# Shaping a Minibinder Against CheD

The starting design was a helical minibinder of 89 residues, for which modelling found no convincing position on the target, a probable chemoreceptor glutamine deamidase CheD from Fusobacteriota. All structures and binding effects described here were computed, and none has been checked by experiment.

Target sequence: MTDTIKVGMADYKVGENPSKIITLGLGSCVGITIYDKGKKIGGMAHIMLPKNTNPEKRSLKFADVAIEEMIEELLKKGSRLSGLEAKIAGGSQMFAFSSSDEKKSIGYRNAVAVKQILKELKINLIAEDTGGKFGRTIELDLSTGELKIKTIGHGEKYI

Starting design: MNKTLRELLKEGMKGKEKSKKAKSEKAIDKVNAEQIKVFQKFAPKLDKEGLIYEMVDLLRNFVKTLPPQFQETLGNIVEQLKLEYDAAQ

In silico complex, binder last:
Amino acid sequence: MTDTIKVGMADYKVGENPSKIITLGLGSCVGITIYDKGKKIGGMAHIMLPKNTNPEKRSLKFADVAIEEMIEELLKKGSRLSGLEAKIAGGSQMFAFSSSDEKKSIGYRNAVAVKQILKELKINLIAEDTGGKFGRTIELDLSTGELKIKTIGHGEKYI
Amino acid sequence: MNKTLRELLKEGMKGKEKSKKAKSEKAIDKVNAEQIKVFQKFAPKLDKEGLIYEMVDLLRNFVKTLPPQFQETLGNIVEQLKLEYDAAQ
Repeated sequence: MTDTIKVGMADYKVGENPSKIITLGLGSCVGITIYDKGKKIGGMAHIMLPKNTNPEKRSLKFADVAIEEMIEELLKKGSRLSGLEAKIAGGSQMFAFSSSDEKKSIGYRNAVAVKQILKELKINLIAEDTGGKFGRTIELDLSTGELKIKTIGHGEKYI
Repeated sequence: MNKTLRELLKEGMKGKEKSKKAKSEKAIDKVNAEQIKVFQKFAPKLDKEGLIYEMVDLLRNFVKTLPPQFQETLGNIVEQLKLEYDAAQ
């Protein structure tokens, strides 16, 4: 019997095989998975904003805060940093209020910030599905490390 | 902005709406249609910021009338509409 753990906006969850972790409705937000293939444990974060610039106002809505806390929990469960793999999805521009230049969108800036943080932490980003103008729902299968991506209006794929 | 779309809807509907459960699909359609009419009537009087924020409120309310399986996904998207607008300012 598998259990499905749900992650809301500005939050993260960690789970173990055979659980699944799902987050719904990624637009400009980025979904981040960190997975330990050897131990079959992992986590998912749903971040809304790039890096936190005010250390007195830490919040899980920021990519750096959510990633750091999720990794810290995995390390306490016995993971090693070198054994962690990341996958990301989201960061779309669904609404263009001031410019159609995707690179100025908050979705693009979120994806860039997430990739930069993962690189600085030396966590291998092995797959991504970012950008575009559509919403996504994603589900991590902790038994396999596969990330299912359901694009609203366009079906499913796995990365 | 002196009055919100919510305040105007309350005045026009006497504020009797307590719960959306057990309402017939026909009754829900009426409420949604009336909210849209009020928004259309007052939209030309709003500046851009007021229009966006009142539209977000309208969408929040509409999402609550949808079948449960769509509410979290679309609710999250509506909040990200507000985020994208705020970030573009």

Each design was made from, and compared with, the best one so far, called the incumbent. Substitutions always refer to binder residues.

## 1. Ile52Met

Ile52Met, in helix 3, left computed binding about level. Exchanging a branched hydrophobic side chain for a flexible one did not settle the binder on the target, and the starting design remained the incumbent.

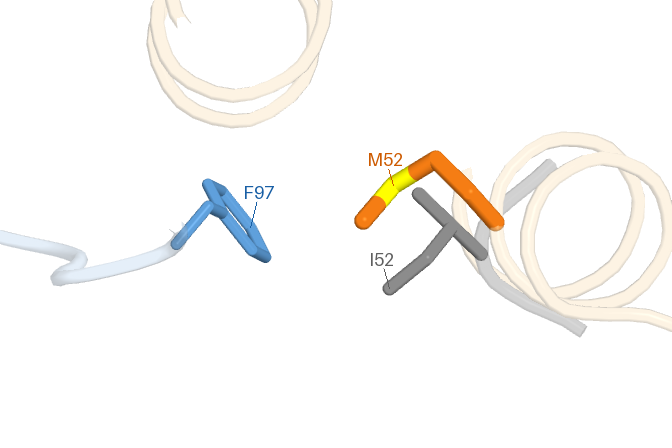
Ile52Met near target Phe97, with the old side chain gray, the new one orange and target residues blue. In every panel, a dashed line is a polar contact in that particular model; the text goes by what most predictions agree on, which may be fewer bonds.

## 2. Glu84Leu

With Glu84Leu, in helix 4, computed binding went down. The substitution removed a negative charge, but neither version had a reliable placement from which to infer a cause. Glu84 stayed.

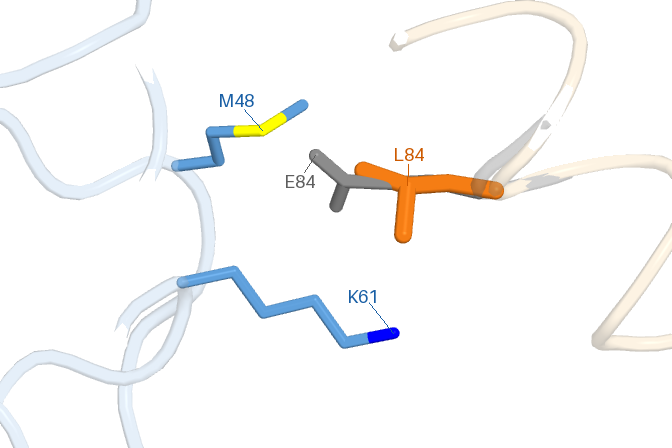
Glu84Leu near target Met48 and Lys61, with the old binder overlaid on the new pose.

## 3. Ile52Thr

Ile52Thr sent computed binding up, and this design became the incumbent. The binder now adopted a credible pose, although the smaller, more polar threonine made no persistent contact with the target. Any benefit was presumably indirect.

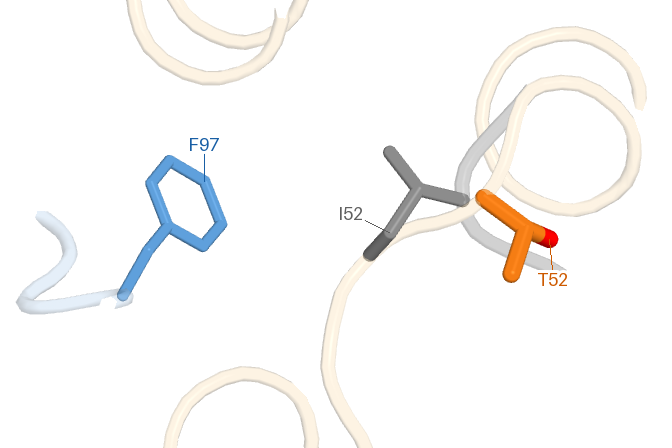
Ile52Thr near target Phe97.

## 4. Glu84Leu with Thr52 in place

Glu84Leu, made on the new incumbent, brought computed binding down. Glutamate had rested against target Ser28 and Phe97, whereas with leucine the binder lost its defined placement. A purely hydrophobic side chain apparently suited this partly polar spot poorly, and it was discarded.

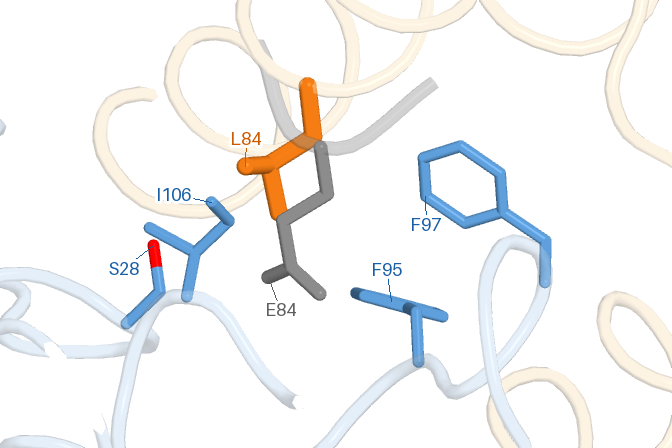
Glu84Leu among target Ser28, Phe95, Phe97 and Ile106.

## 5. Gln80Leu

Computed binding went up sharply with Gln80Leu, in helix 4, giving a new incumbent. Glutamine had hydrogen-bonded to the target backbone at Gly25, Gly27, Ser28 and Cys29. Leucine could not do so, but kept the packing against Met9 and Cys29 and added Gly27.

The binder also shifted. Its Asp29 and Gln40 gained hydrogen bonds to the backbone of target Gly153 and Met94, respectively, and its Ala33 met target Ile152, while contacts from binder Leu46, Ile77 and Leu83 were lost. The gain may have owed more to this repositioning than to leucine's own contacts.

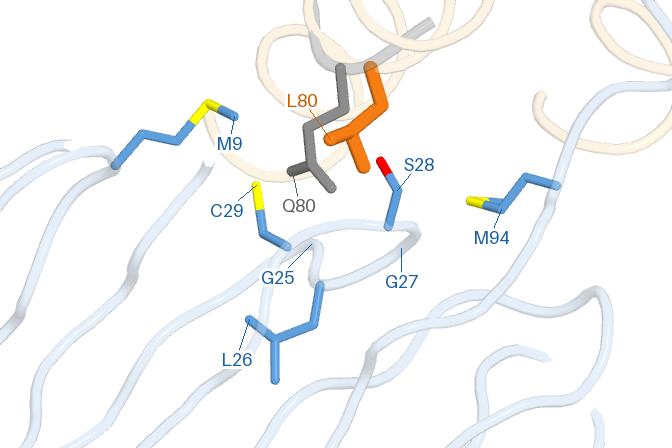
Gln80Leu beside target Met9 and the loop from Gly25 to Cys29.

## 6. Ala43Thr

Ala43Thr, in helix 2, drove computed binding far down. Alanine had nestled against target Phe95 and Phe97, and with threonine no dependable pose remained. The aromatic rings probably left little room for a larger side chain, so alanine was retained.

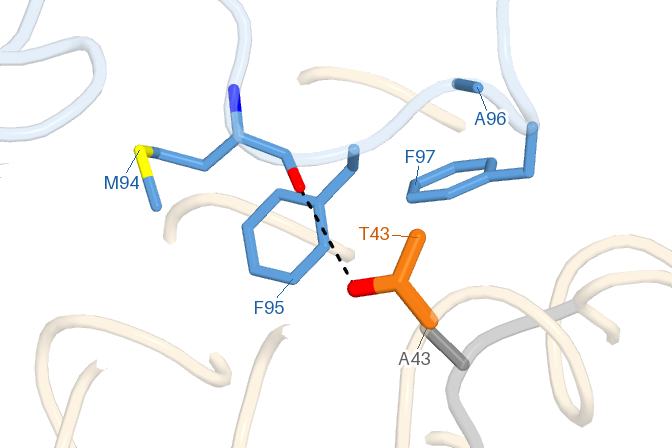
Ala43Thr beside target Met94 through Phe97.

## 7. Ala43Met, Asn76Ile and Leu81Asp

Ala43Met, Asn76Ile and Leu81Asp together took computed binding steeply down and were rejected. The binder moved, and its Met43 touched target Phe95 but not Phe97. In helix 4, Ile76 lost the asparagine's hydrogen bond to the target Leu24 backbone, while Asp81 lay against target Met48, away from the phenylalanines that leucine had covered. Crowding, a lost hydrogen bond and a charge on a hydrophobic face were all plausible causes, but could not be separated.

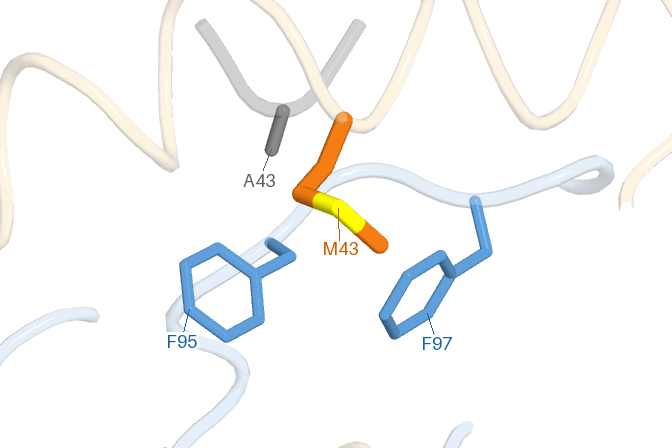
Ala43Met beside target Phe95 and Phe97.

## 8. Gln35Phe, Leu80Gln and Leu81Met

Combining Gln35Phe, Leu80Gln and Leu81Met moved computed binding up, and all three were carried forward. The restored Gln80 again hydrogen-bonded to the target backbone at Gly25 and Gly27 through Cys29, while packing where leucine had. Met81 preserved contact with target Phe95 and Phe97, and position 35, in helix 2, had no lasting target contact before or after.

Elsewhere, binder Thr52 reached target Phe97 and binder Ile77 met target Gly25 and Phe95, although binder Glu84 lost a hydrogen bond to target Ser28. No single substitution could be credited, but glutamine at 80 was evidently compatible with an improved interface.

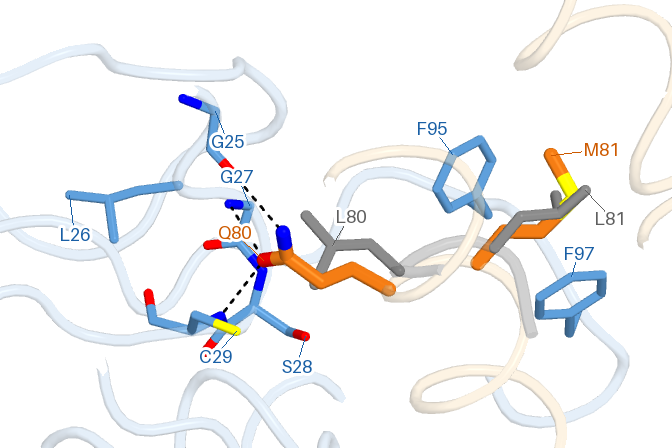
Leu80Gln and Leu81Met beside target Gly25 through Cys29, Phe95 and Phe97.

## 9. Phe39Ser

Phe39Ser, in helix 2, made little difference to computed binding and was not adopted. Phenylalanine had only grazed target Phe95, and serine packed against the same residue, suggesting that the binder's ring contributed little.

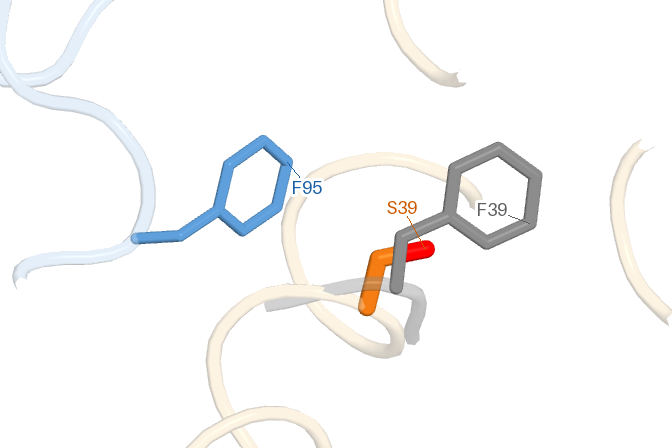
Phe39Ser beside target Phe95.

## 10. Tyr85Phe

Computed binding held steady with Tyr85Phe, in helix 4. Either ring lay against target Phe97, so the hydroxyl group appeared dispensable. The incumbent kept its tyrosine.

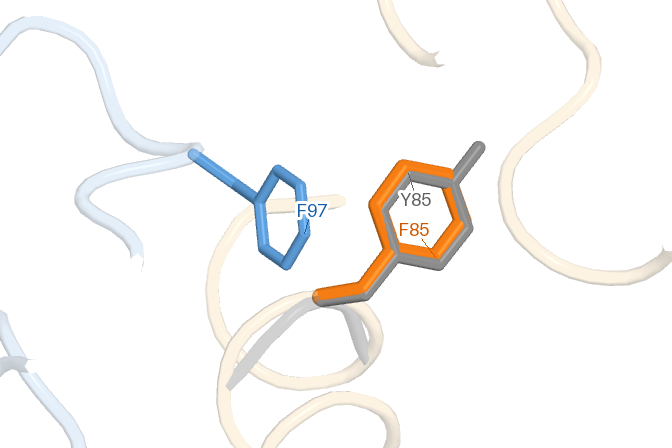
Tyr85Phe beside target Phe97.

## 11. Glu72Ser, Leu83Phe and Glu84His

Under Glu72Ser, Leu83Phe and Glu84His, all in helix 4, computed binding went down heavily. Ser72 gave up a salt bridge to target Lys6 and most of the contact with Leu24, while Phe83 met target Met48 as leucine had. Glu84 had hydrogen-bonded to the backbone of target Met94 and Phe95, and histidine kept only the Phe95 bond. The earlier leucine results made position 84 a suspect, without proving it responsible. The set was dropped.

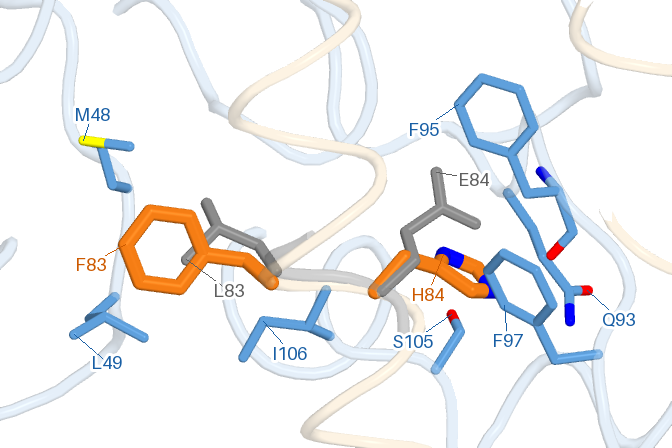
Glu84His and Leu83Phe near target Met48, Gln93, Phe95, Phe97 and Ile106.

## 12. Glu79Phe

Glu79Phe, in helix 4, left computed binding much as it was. The ring maintained glutamate's contact with target Met9 and reached Met48 too, but the extra hydrophobic contact brought no evident advantage. Glu79 remained.

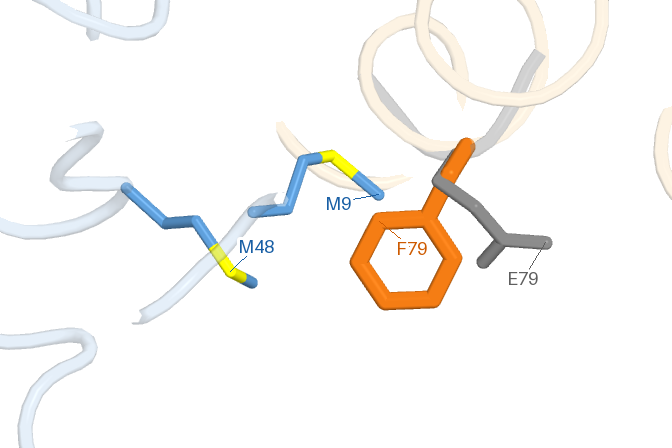
Glu79Phe beside target Met9 and Met48.

## 13. Asn32His, Gln40Asn and Glu84Ile

Asn32His, Gln40Asn and Glu84Ile pushed computed binding far down, and none was kept. The binder no longer had a well-defined pose. Asn32, in helix 2, had merely brushed target Ile152, but Gln40 had hydrogen-bonded to the backbone of target Met94 and Lys133, and Glu84 to that of Met94 and Phe95. Shortening one polar side chain and making the other hydrophobic may have loosened the hold on this loop, though their separate effects were unknown.

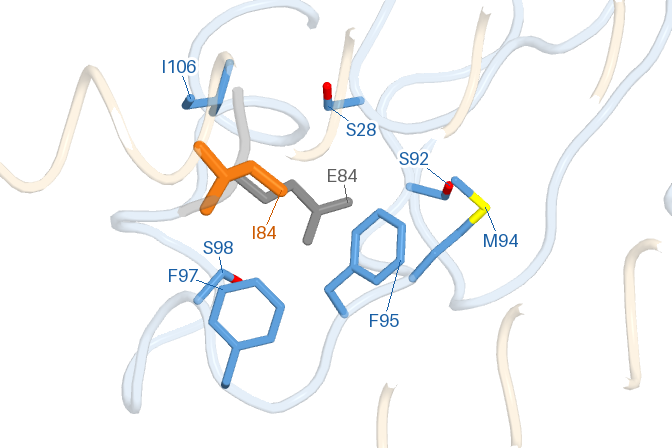
Glu84Ile near target Ser28, Met94, Phe95 and Phe97.

## 14. Gln80Asn

With Gln80Asn, computed binding scarcely moved. The shorter amide still hydrogen-bonded to the target backbone at Gly25, Ser28 and Cys29. It lost the Gly27 bond and the packing on Met9 and Cys29, but gained a bond to the Ser28 side chain, perhaps in compensation. Glutamine was retained.

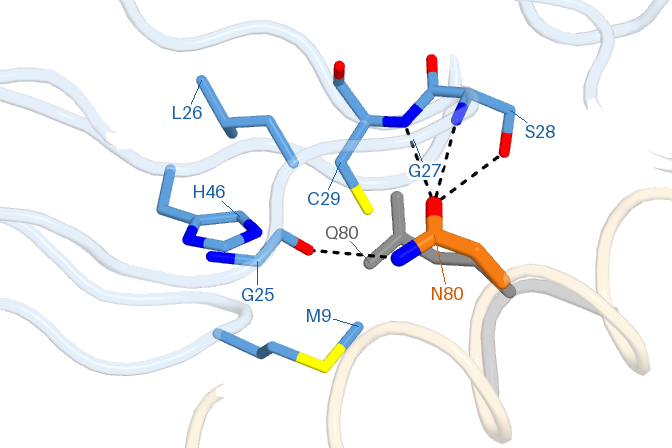
Gln80Asn beside target Met9, Gly25 through Cys29, and His46.

## 15. Glu72Thr

Glu72Thr produced no appreciable change in computed binding, and the incumbent stood. Threonine preserved packing against target Leu24 without the salt bridge to Lys6. That charge pair therefore seemed dispensable, and its loss alone was unlikely to explain design 11.

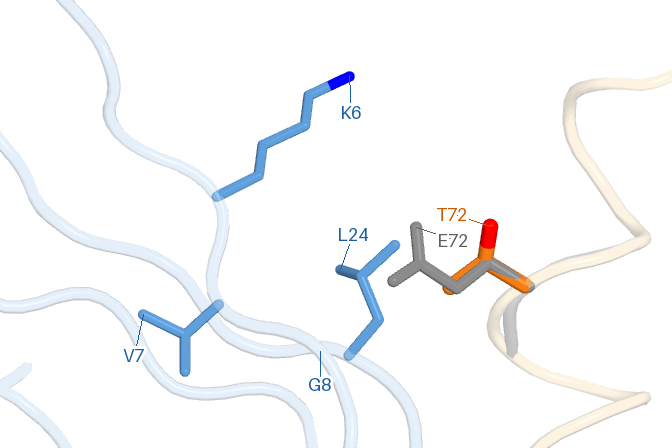
Glu72Thr near target Lys6 and Leu24.

## 16. Gly12Leu

Computed binding went up with Gly12Leu, in helix 1, and the substitution joined the incumbent. Neither residue made sustained contact with the target, so the interface offered no explanation. Leucine favors helices more than glycine does and may have steadied the binder's fold.

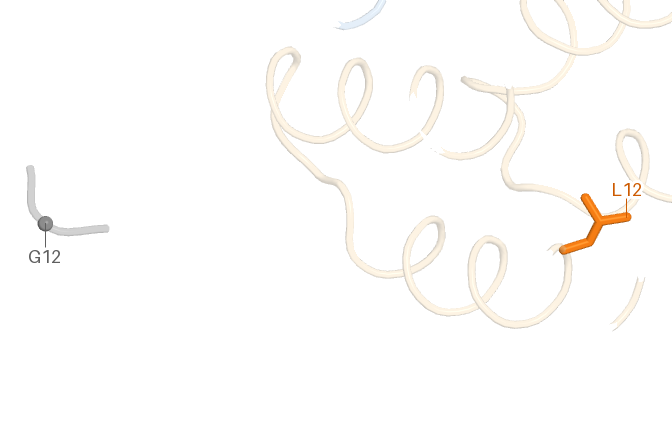
Gly12Leu, with the old binder overlaid on the new pose and no target residue near enough to show.

## 17. Gln40Phe

Gln40Phe sent computed binding a long way down and was rejected. The ring packed against target Gly25, Gly27, Met94, Gly135 and Ile152, but could not reproduce glutamine's backbone hydrogen bonds. The binder shifted: its Glu25 and Asp29 formed salt bridges with target Lys6, while its Asp29, Ala33 and Ile36 lost their holds on target Gly153, Ile152 and Met94, respectively. Broader packing apparently could not replace a well-placed amide.

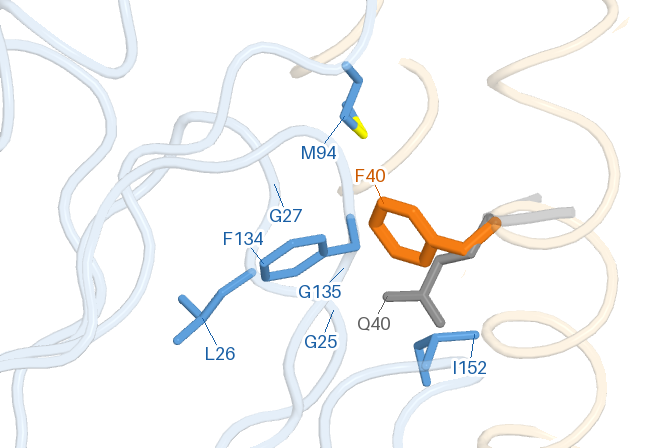
Gln40Phe near target Gly25, Gly27, Met94, Gly135 and Ile152, with the old binder overlaid on the new pose.

## 18. Asp47Glu

After Asp47Glu, in helix 2, computed binding was essentially unchanged. The longer side chain still touched target Phe97 and added hydrogen bonds to Ser98, perhaps too exposed to water to matter. Asp47 stayed.

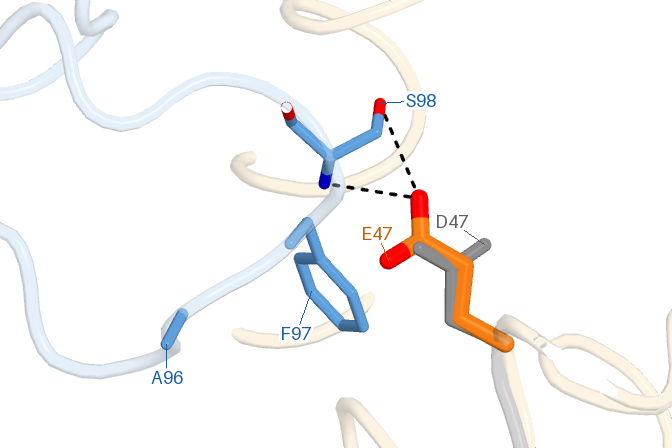
Asp47Glu beside target Ala96, Phe97 and Ser98.

## The resulting design

Design 16 was the best overall, with computed binding far above the start and a confidently modelled interface. It carried Gly12Leu, Gln35Phe, Ile52Thr and Leu81Met, position 80 having returned to glutamine.

Final sequence: MNKTLRELLKELMKGKEKSKKAKSEKAIDKVNAEFIKVFQKFAPKLDKEGLTYEMVDLLRNFVKTLPPQFQETLGNIVEQMKLEYDAAQ

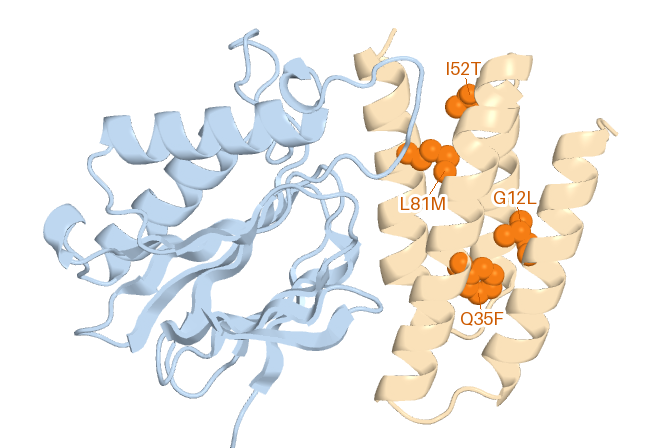
The final complex, with the target pale blue, the binder pale orange and side chains differing from the start as orange spheres.

## What the predictions favored

The predictions favored a binder whose helices 2 and 4 gripped the target's Met94–Phe97 loop. Target Phe95 and Phe97 were best met by a small Ala43 and a hydrophobic leucine or methionine at 81, with either tyrosine or phenylalanine at 85. Binder Ala33 and Ile36 covered target Ile152, although neither was varied.

Exposed target backbone was well served by long polar side chains: binder Gln40 at Met94 and Lys133, and binder Glu84 at Met94 and Phe95. Binder Asn76 bonded to the Leu24 backbone, but was never changed alone. Position 80, facing the target's Gly25–Cys29 loop, was more flexible in its needs: glutamine and asparagine performed alike, and leucine had helped in an earlier pose. Binder positions 39, 47, 72 and 79 tolerated single substitutions, while Thr52 and Leu12 helped without an evident contact to account for the gain.

The predictions argued against enlarging Ala43, replacing Glu84, or trading the hydrogen bonds of Gln40 for hydrophobic bulk.